# Side-chain substitutions in a minibinder for a four-helix bundle

The target was a PA2169 family four-helix-bundle protein from an unclassified Mucilaginibacter.

Target sequence: MENTRATVDILNDLVQINNDRIRGFQHALNDVKDGDTDIRYLFTNCIGQSHQFKMELATEVQALSNPKDVQNNSSVPGALHRTWLDLKAKFSSHTTHSILEDCEFGEDTIIKTYTLALDEDYIPAYIREMLTKHKVILQKSHDEVRSLRDAVAH

Starting binder sequence: SKEFDKEIDELIEEIKKLLKELEERGPNEEIKQKIEVVEEILKEIEKYRRKGKLSKWQKAKIIMILERILKYLKGMANQ

Backbone model:
Amino acid sequence: MENTRATVDILNDLVQINNDRIRGFQHALNDVKDGDTDIRYLFTNCIGQSHQFKMELATEVQALSNPKDVQNNSSVPGALHRTWLDLKAKFSSHTTHSILEDCEFGEDTIIKTYTLALDEDYIPAYIREMLTKHKVILQKSHDEVRSLRDAVAH
Amino acid sequence: SKEFDKEIDELIEEIKKLLKELEERGPNEEIKQKIEVVEEILKEIEKYRRKGKLSKWQKAKIIMILERILKYLKGMANQ
């Protein structure tokens, strides 16, 4: 019961960081040039990935919650994620390289969050498998963002 | 968990030092706004730590947030 509540808190935090990822890539998509087709395609795919991840995470939150446990899932990490997103937006520039740097930073953040979640030994095996699958996909996206960033002239 | 608390304290102190250095560069509205956002984040962290309700997981997440803030501030200081 205590471990179920802790698992739900982790899953809700992962929903929120996927929300942050969607907002970050939407902002990046608005800032890149129309002619940067490969970059725009990657950003659109990342947004779609996070929408899918949120659906899968929310399904497990629903399955593990009861009416009493669903009450107010605000957590310190969730509030701090939203504040951090505001901070990151204020530091953003509009060069293609800097936009990709911000995206790579966002990918580092969500990957580290999944890694920390996977370090918890109380997470049920089927949820651990789901989070591992998400992390694999996130790592591929991170490597693609880094590759595009490094291809842009310094 | 005591290791996480020590790391949070060390990161906050390093961030505060860097904020002071940035303030000493003189007036810059953009830097001032960024300092204010960072100070609000630190205030919220201290508020929740005083309540004594942070799990190990939540402390680890705070460390991650603080590490990224520090990286951003170091980038600003190098400009």

Nothing was measured experimentally; all structures and binding outcomes are computational predictions.

## Along the target from Pro77 to Phe91

The first variant changed the binder's glutamate 30 to isoleucine, lysine 61 to glutamate and glutamate 67 to glutamine, and it underperformed in silico against the starting design. That design remained the reference, meaning the best so far and the basis for each new variant. Of the three residues, only Lys61 on helix 3 had steadily touched the target, at Pro77, and the variant could not be placed reliably. Reversing an interface charge was a plausible cause, though it was not tested alone.

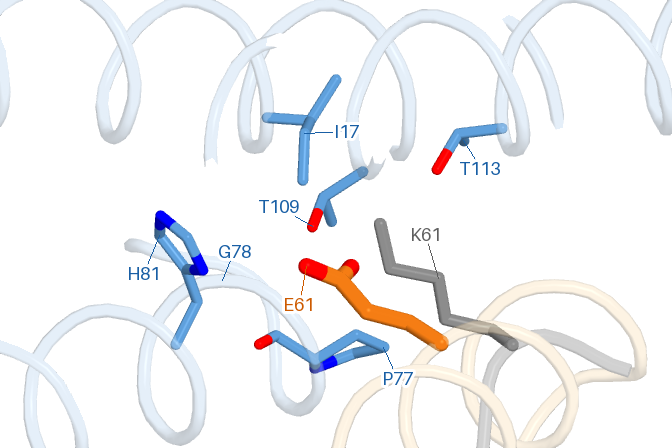
Binder lysine 61 (gray) to glutamate (orange), with target residues including Ile17, Pro77 and His81 in blue. In every panel, a dashed line is a polar contact in that particular model; only those that persist from model to model count as bonds in the text.

Glutamate 44 to glutamine, on binder helix 2, was predicted to be advantageous and entered the reference. The glutamate had only grazed the target's Leu80, whereas the similarly sized, neutral amide rested against its Thr83. Binder Val38, Glu40 and Ile41 gained contacts with target Phe91, Thr83 and Trp84, respectively, although binder Ile65 left target Leu80. Removing a charge may have helped the helix settle on this largely nonpolar surface.

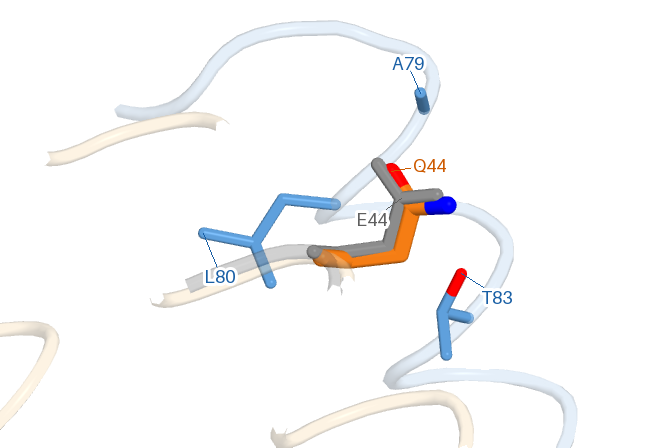
Binder glutamate 44 to glutamine near target Leu80 and Thr83, with the old binder overlaid on the new pose.

Lysine 56 to alanine with isoleucine 69 to methionine, both on binder helix 3, was inferior by the score. Lys56 had lain against target Leu116 and formed a salt bridge with target Glu120, while Ile69 had met target Leu87. No dependable binding arrangement emerged, and either the lost charge pair or the reshaped hydrophobic side chain could have been responsible.

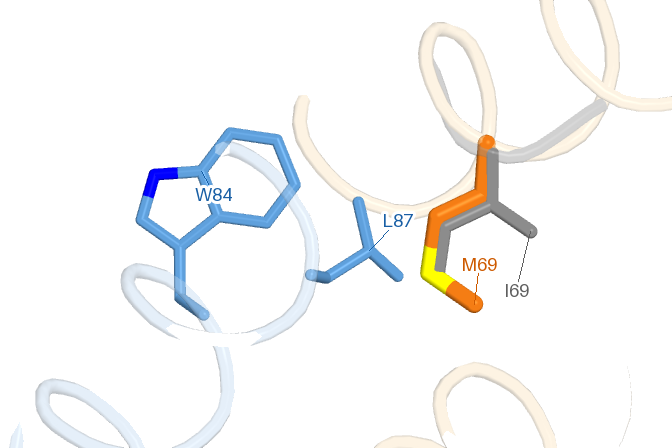
Binder isoleucine 69 to methionine near target Trp84 and Leu87, with the variant overlaid on the earlier pose.

Valine 38 to leucine, on binder helix 2, was predicted to be damaging. Valine had sat against the target's Phe91, and with leucine the binder's placement became uncertain. Both are hydrophobic, so the difficulty probably lay in leucine's longer reach or different branching.

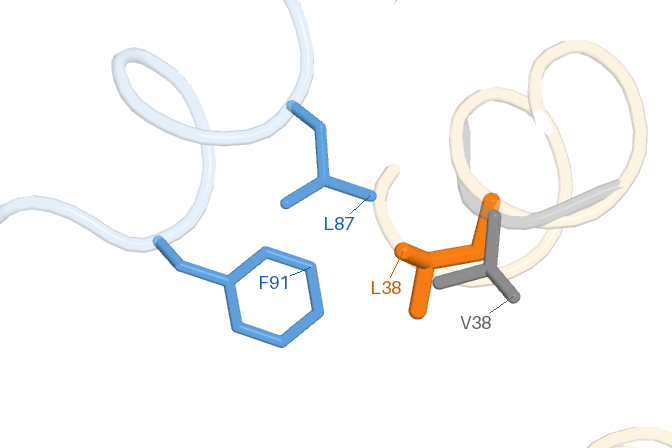
Binder valine 38 to leucine near target Leu87 and Phe91, with the variant overlaid on the earlier pose.

Changing glutamine 33 to arginine, earlier on the same helix, underperformed in silico. Glutamine had brushed the target's Lys90, but arginine found no steady partner, perhaps because the positive charges repelled. Contacts also moved elsewhere: binder Ile65 regained target Leu80, while binder Glu40 and Ile41 lost target Thr83 and Leu87.

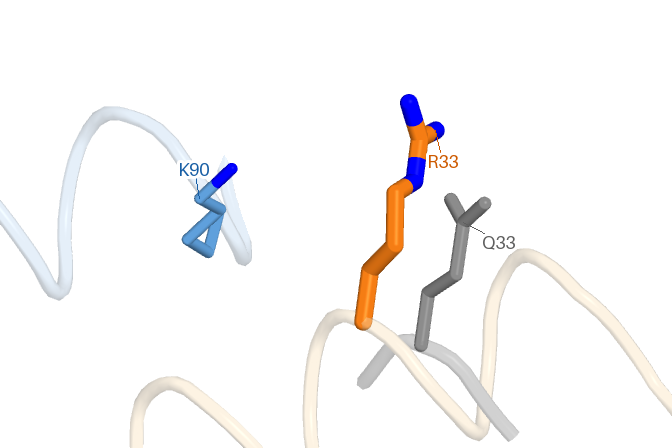
Binder glutamine 33 to arginine beside target Lys90.

## Binder helix 3 from Met64 to Leu73

Methionine 64 to proline was inferior by the score. The binder's methionine had spread across target Phe105, Asp108, Thr109 and Lys112, and the variant yielded no trustworthy complex. Proline lacks the backbone hydrogen that a helix needs for hydrogen bonding, so it likely distorted helix 3 as well as removing that packing.

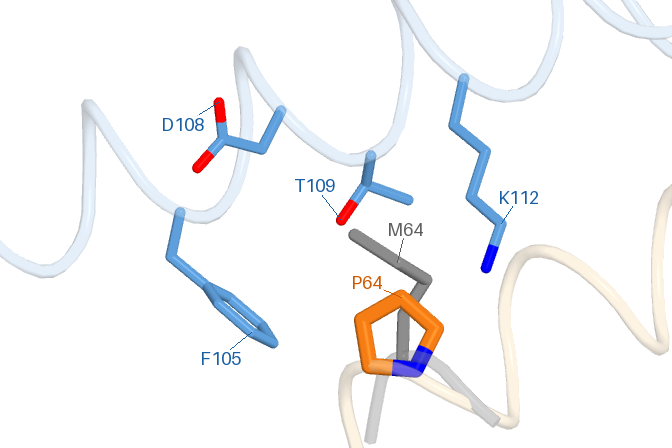
Binder methionine 64 to proline among target Phe105, Asp108, Thr109 and Lys112.

Together, glutamine 33 to asparagine, isoleucine 65 to alanine and tyrosine 72 to leucine were predicted to be damaging. Binder Asn33 made no steady contact, and position 65 exchanged packing against target Trp84 for a faint touch on target Leu80 and Thr83. Binder Leu72 still met target Leu87 and Phe91 but lacked tyrosine's hydrogen bond to target Asp102. The whole binder shifted, possibly because the smaller side chains no longer held it in register.

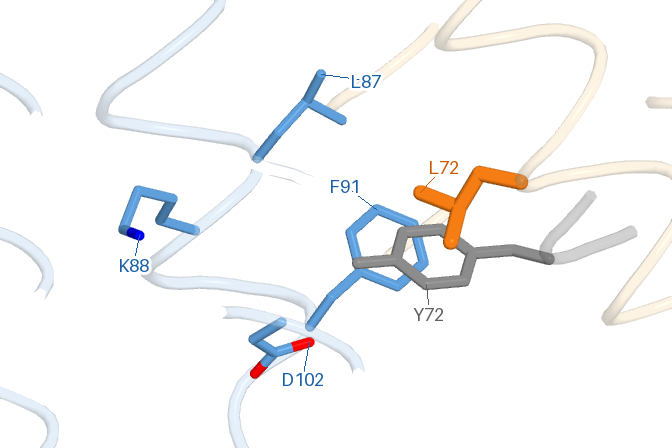
Binder tyrosine 72 to leucine with target Leu87, Phe91 and Asp102.

The variant carrying leucine 73 to isoleucine underperformed in silico. Leucine's light touch on target Phe91 disappeared, and binder Val37, Val38 and Glu40 lost target Lys90, Phe91 and Thr83, although binder Ile65 and Ile69 gained target Leu80 and Trp84. Branching closer to the backbone may have altered how helices 2 and 3 sat together.

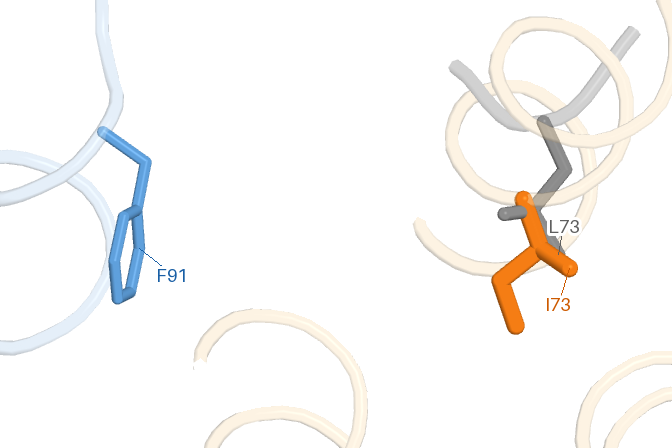
Binder leucine 73 to isoleucine beside target Phe91.

Combining glutamine 33 to lysine, methionine 64 to glutamate and tyrosine 72 to phenylalanine was far inferior by the score. With no reliable model of the complex, only the old contacts offered clues. The substitutions put a positive charge near target Lys90, introduced an acid near target Phe105 and Asp108, and removed the hydroxyl that had bonded to target Asp102. Any of these could have contributed.

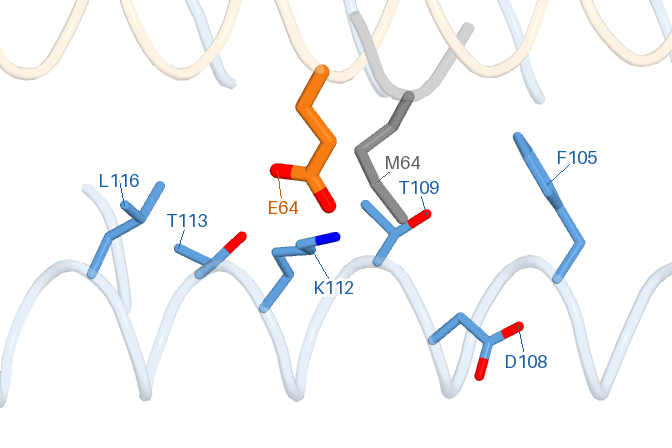
Binder methionine 64 to glutamate with target Phe105, Asp108, Thr109 and Lys112.

## Around the target's Trp84

Isoleucine 65 to methionine, on binder helix 3, outperformed the reference in silico and was carried forward. Isoleucine had met the target's Trp84, whereas methionine reached both Trp84 and Leu80. Its longer, flexible chain seemed suited to spanning these hydrophobic neighbors. Binder Val37 and Ile69 also gained target Asp86 and Trp84, while binder Trp57 lost target Thr113.

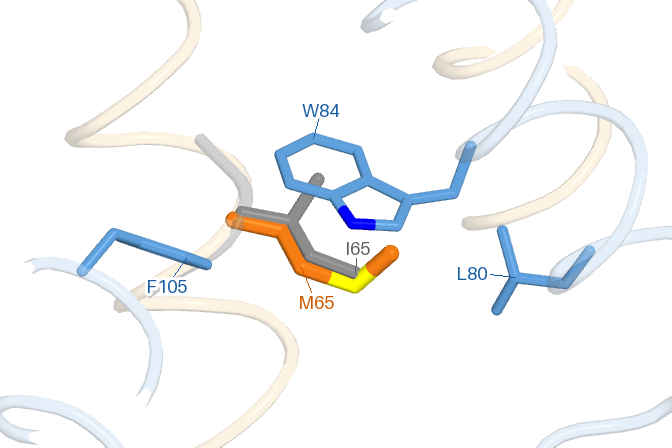
Binder isoleucine 65 to methionine with target Leu80, Trp84 and Phe105.

Lysine 56 to glutamine with methionine 65 to alanine was predicted to be severely damaging. Glutamine could not replace the salt bridge to target Glu120, and alanine was presumably too short to span target Leu80 and Trp84. The binder had no convincing placement, and the two effects could not be separated.

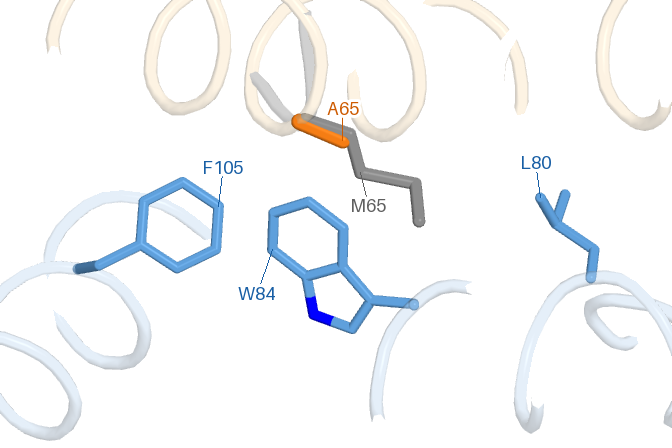
Binder methionine 65 to alanine near target Leu80 and Trp84, with the variant overlaid on the earlier pose.

Pairing glutamine 33 to leucine with arginine 68 to lysine underperformed in silico by a wide margin. Binder Gln33 had only skimmed target Lys90, but binder Arg68 had lain against target Trp84 and Phe105 while forming a salt bridge with target Asp102. The variant's binding geometry was unresolved. Lysine keeps the charge but lacks arginine's flat guanidinium group, which suits aromatic neighbors; that may have mattered, though a role for Leu33 could not be excluded.

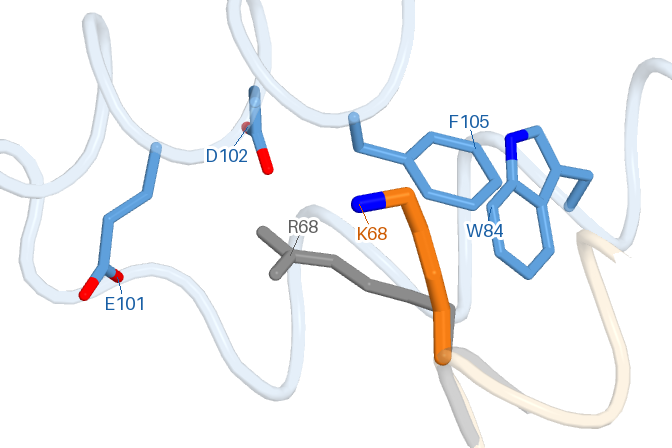
Binder arginine 68 to lysine near target Trp84, Asp102 and Phe105, with the variant overlaid on the earlier pose.

## The target's Leu116 and Leu87 patches

Tryptophan 57 to leucine with alanine 60 to leucine, early in binder helix 3, was far superior by the score, and both joined the reference. Leu57 gave up the target's Ile10 and Glu120 and a hydrogen bond to its Asp13, but still packed against target Asp13, Leu116 and Ala117 and added Leu14 and Thr113. Where alanine had scarcely reached target Leu116, Leu60 covered both it and Lys112. Binder Gln44 also gained a hydrogen bond to target Thr83. Two medium hydrophobic side chains may have fitted better than one large and one tiny, but neither was tested alone.

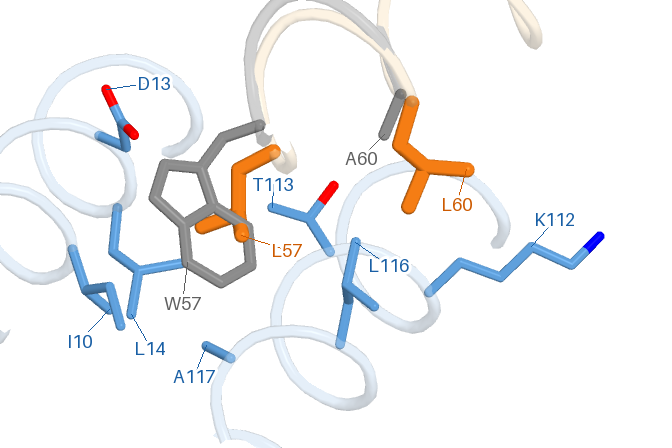
Binder tryptophan 57 to leucine and alanine 60 to leucine with target Asp13, Leu14, Lys112 and Leu116.

Isoleucine 41 to leucine, methionine 64 to leucine and isoleucine 69 to threonine were jointly predicted to be advantageous, and all were kept. Binder Leu41 retained target Thr83, Trp84 and Leu87 but lost Leu80, and binder Leu64 preserved packing against target Phe105, Thr109 and Lys112. Binder Thr69 loosened its contact with target Trp84 and Leu87, and the hydrogen bond from binder Gln44 disappeared. These contacts did not explain the improvement.

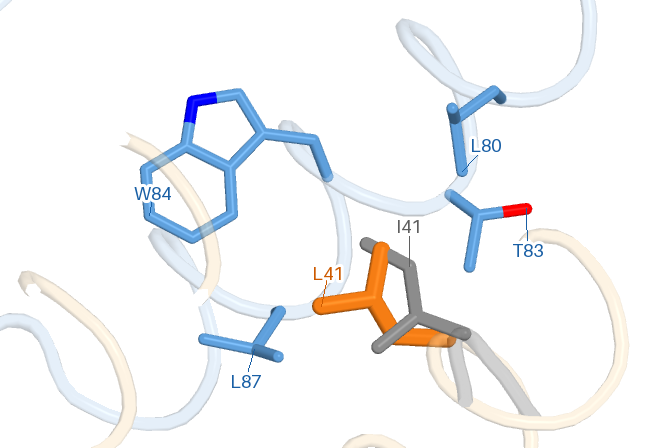
Binder isoleucine 41 to leucine with target Leu80, Thr83, Trp84 and Leu87.

## The rims near the target's Val76 and Phe91

Glutamate 40 to lysine with tyrosine 48 to glutamine, both on binder helix 2, was predicted to be tolerated, leaving the reference unchanged. Lys40 stayed against target Thr83 and added a salt bridge to target Asp86, while Gln48 kept target Val76 but lost Leu80. The new charge pair brought no evident benefit, perhaps because water competes well for exposed charges.

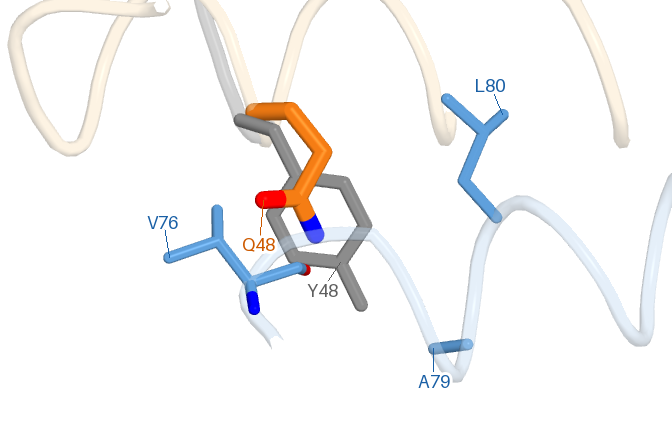
Binder tyrosine 48 to glutamine with target Val76, Ala79 and Leu80.

A variant with tyrosine 48 to glutamine, lysine 53 to leucine and methionine 76 to glutamate was about level by the score and was not adopted. Binder Gln48 lost steady contact with the target, and loop position 53 had none before or after. Binder Glu76 still leaned on target Phe91, possibly through the nonpolar stem of its side chain.

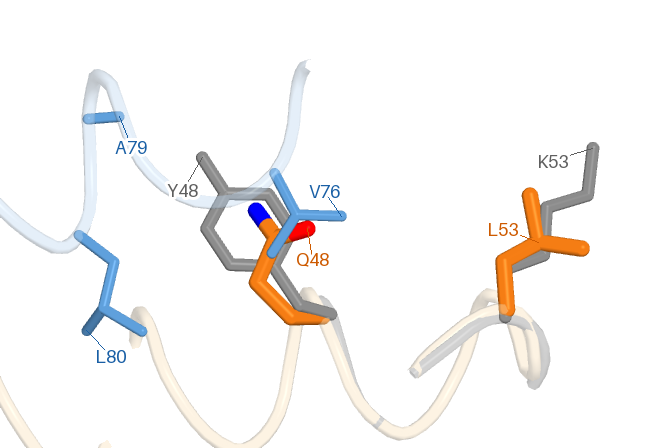
Binder tyrosine 48 to glutamine and lysine 53 to leucine with target Val76, Ala79 and Leu80.

Lysine 17 to arginine plus tyrosine 48 to glutamine roughly matched the reference in silico without replacing it. Position 17, on binder helix 1, had no steady target partner with either residue. Binder Gln48 retained only target Val76, and binder Gln33 came to rest against target Lys90.

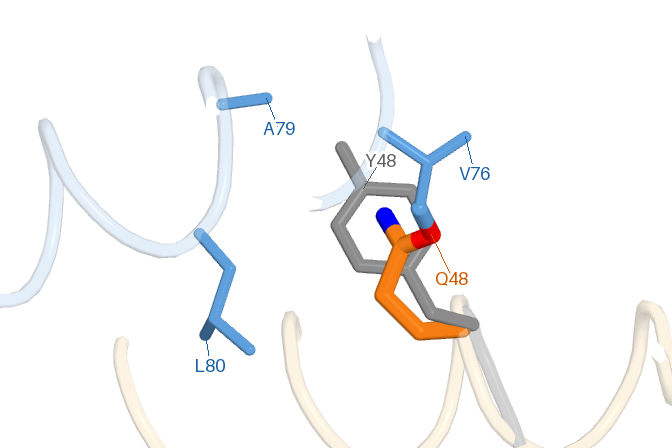
Binder tyrosine 48 to glutamine near target Val76 and Leu80.

Arginine 50 to alanine with methionine 76 to glutamate was predicted to be tolerated but was not carried forward. Binder position 50 made no steady contact either way, and binder Glu76 again met target Phe91. Binder Tyr48 gained a hydrogen bond to the backbone of target Ser75, while binder Gln44, Lys56 and Ile62 lost packing, with little net effect.

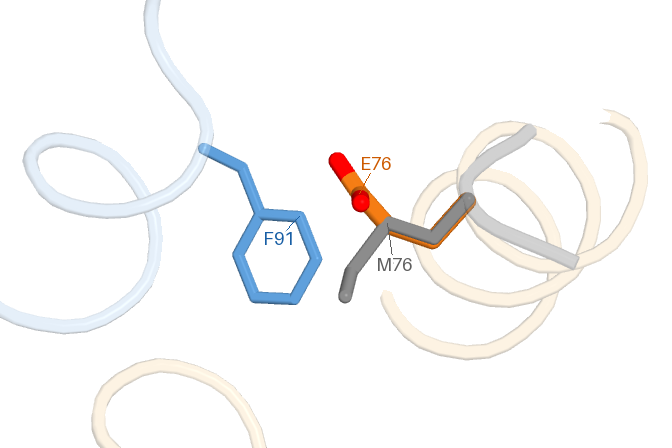
Binder methionine 76 to glutamate beside target Phe91.

On its own, tyrosine 48 to glutamine was about equal by the score, and the reference stood. The side chain exchanged target Val76 and Leu80 for Pro77. Its shifting contacts across similarly performing variants suggested that this rim position did not need an aromatic ring.

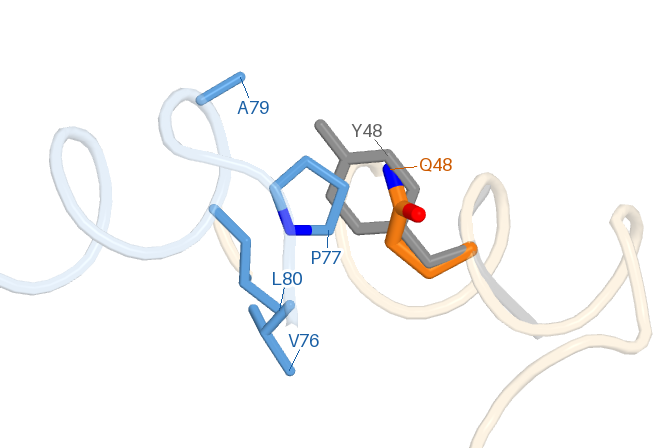
Binder tyrosine 48 to glutamine with target Val76, Pro77 and Leu80.

## The whole interface

The best design overall was far superior to the start by the score, and its interface was predicted with confidence. It carried seven substitutions, leaving the binder with Leu41, Gln44, Leu57, Leu60, Leu64, Met65 and Thr69.

Final binder sequence: SKEFDKEIDELIEEIKKLLKELEERGPNEEIKQKIEVVEELLKQIEKYRRKGKLSKLQKLKIILMLERTLKYLKGMANQ

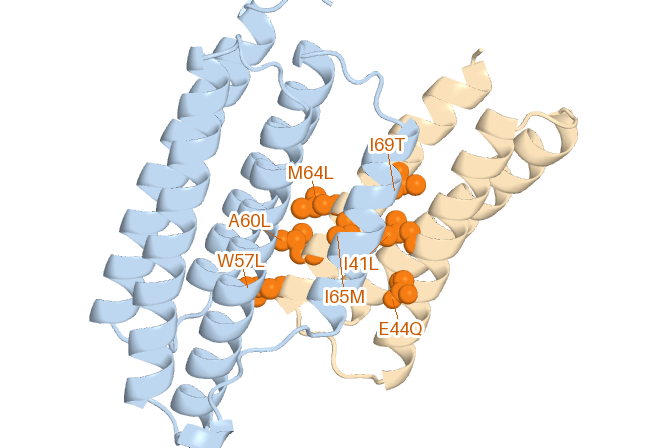
The final complex, with the target in pale blue, the binder in pale orange and side chains that differ from the start as orange spheres.

The predictions favored a largely hydrophobic face built from binder helices 2 and 3. On helix 3, that meant the leucine pair at 57 and 60 around target Leu116, leucine or methionine at 64 against target Phe105 and Thr109, and a long, flexible methionine at 65 across target Leu80 and Trp84. On helix 2, it meant a compact valine at 38 beside target Phe91, an aliphatic residue at 41 against target Trp84 and Leu87, and neutral glutamine at 44 by target Thr83.

Polar contacts framed this face in the model: binder Lys56 paired with target Glu120, binder Lys61 with target Asp20 and His81, and binder Arg68 and Tyr72 with target Asp102. Every variant that replaced one of these binder residues underperformed, so the predictions favored keeping them, although each was changed only alongside other substitutions. Binder positions 48 and 76 were more permissive.

The predictions disfavored proline at binder position 64, leucine at 38, isoleucine at 73 and arginine at 33, as well as both combinations that put alanine at 65. Near the target's Phe91, even those modest hydrophobic swaps at 38 and 73 were predicted to be damaging, which suggested that side-chain shape mattered there along with hydrophobicity.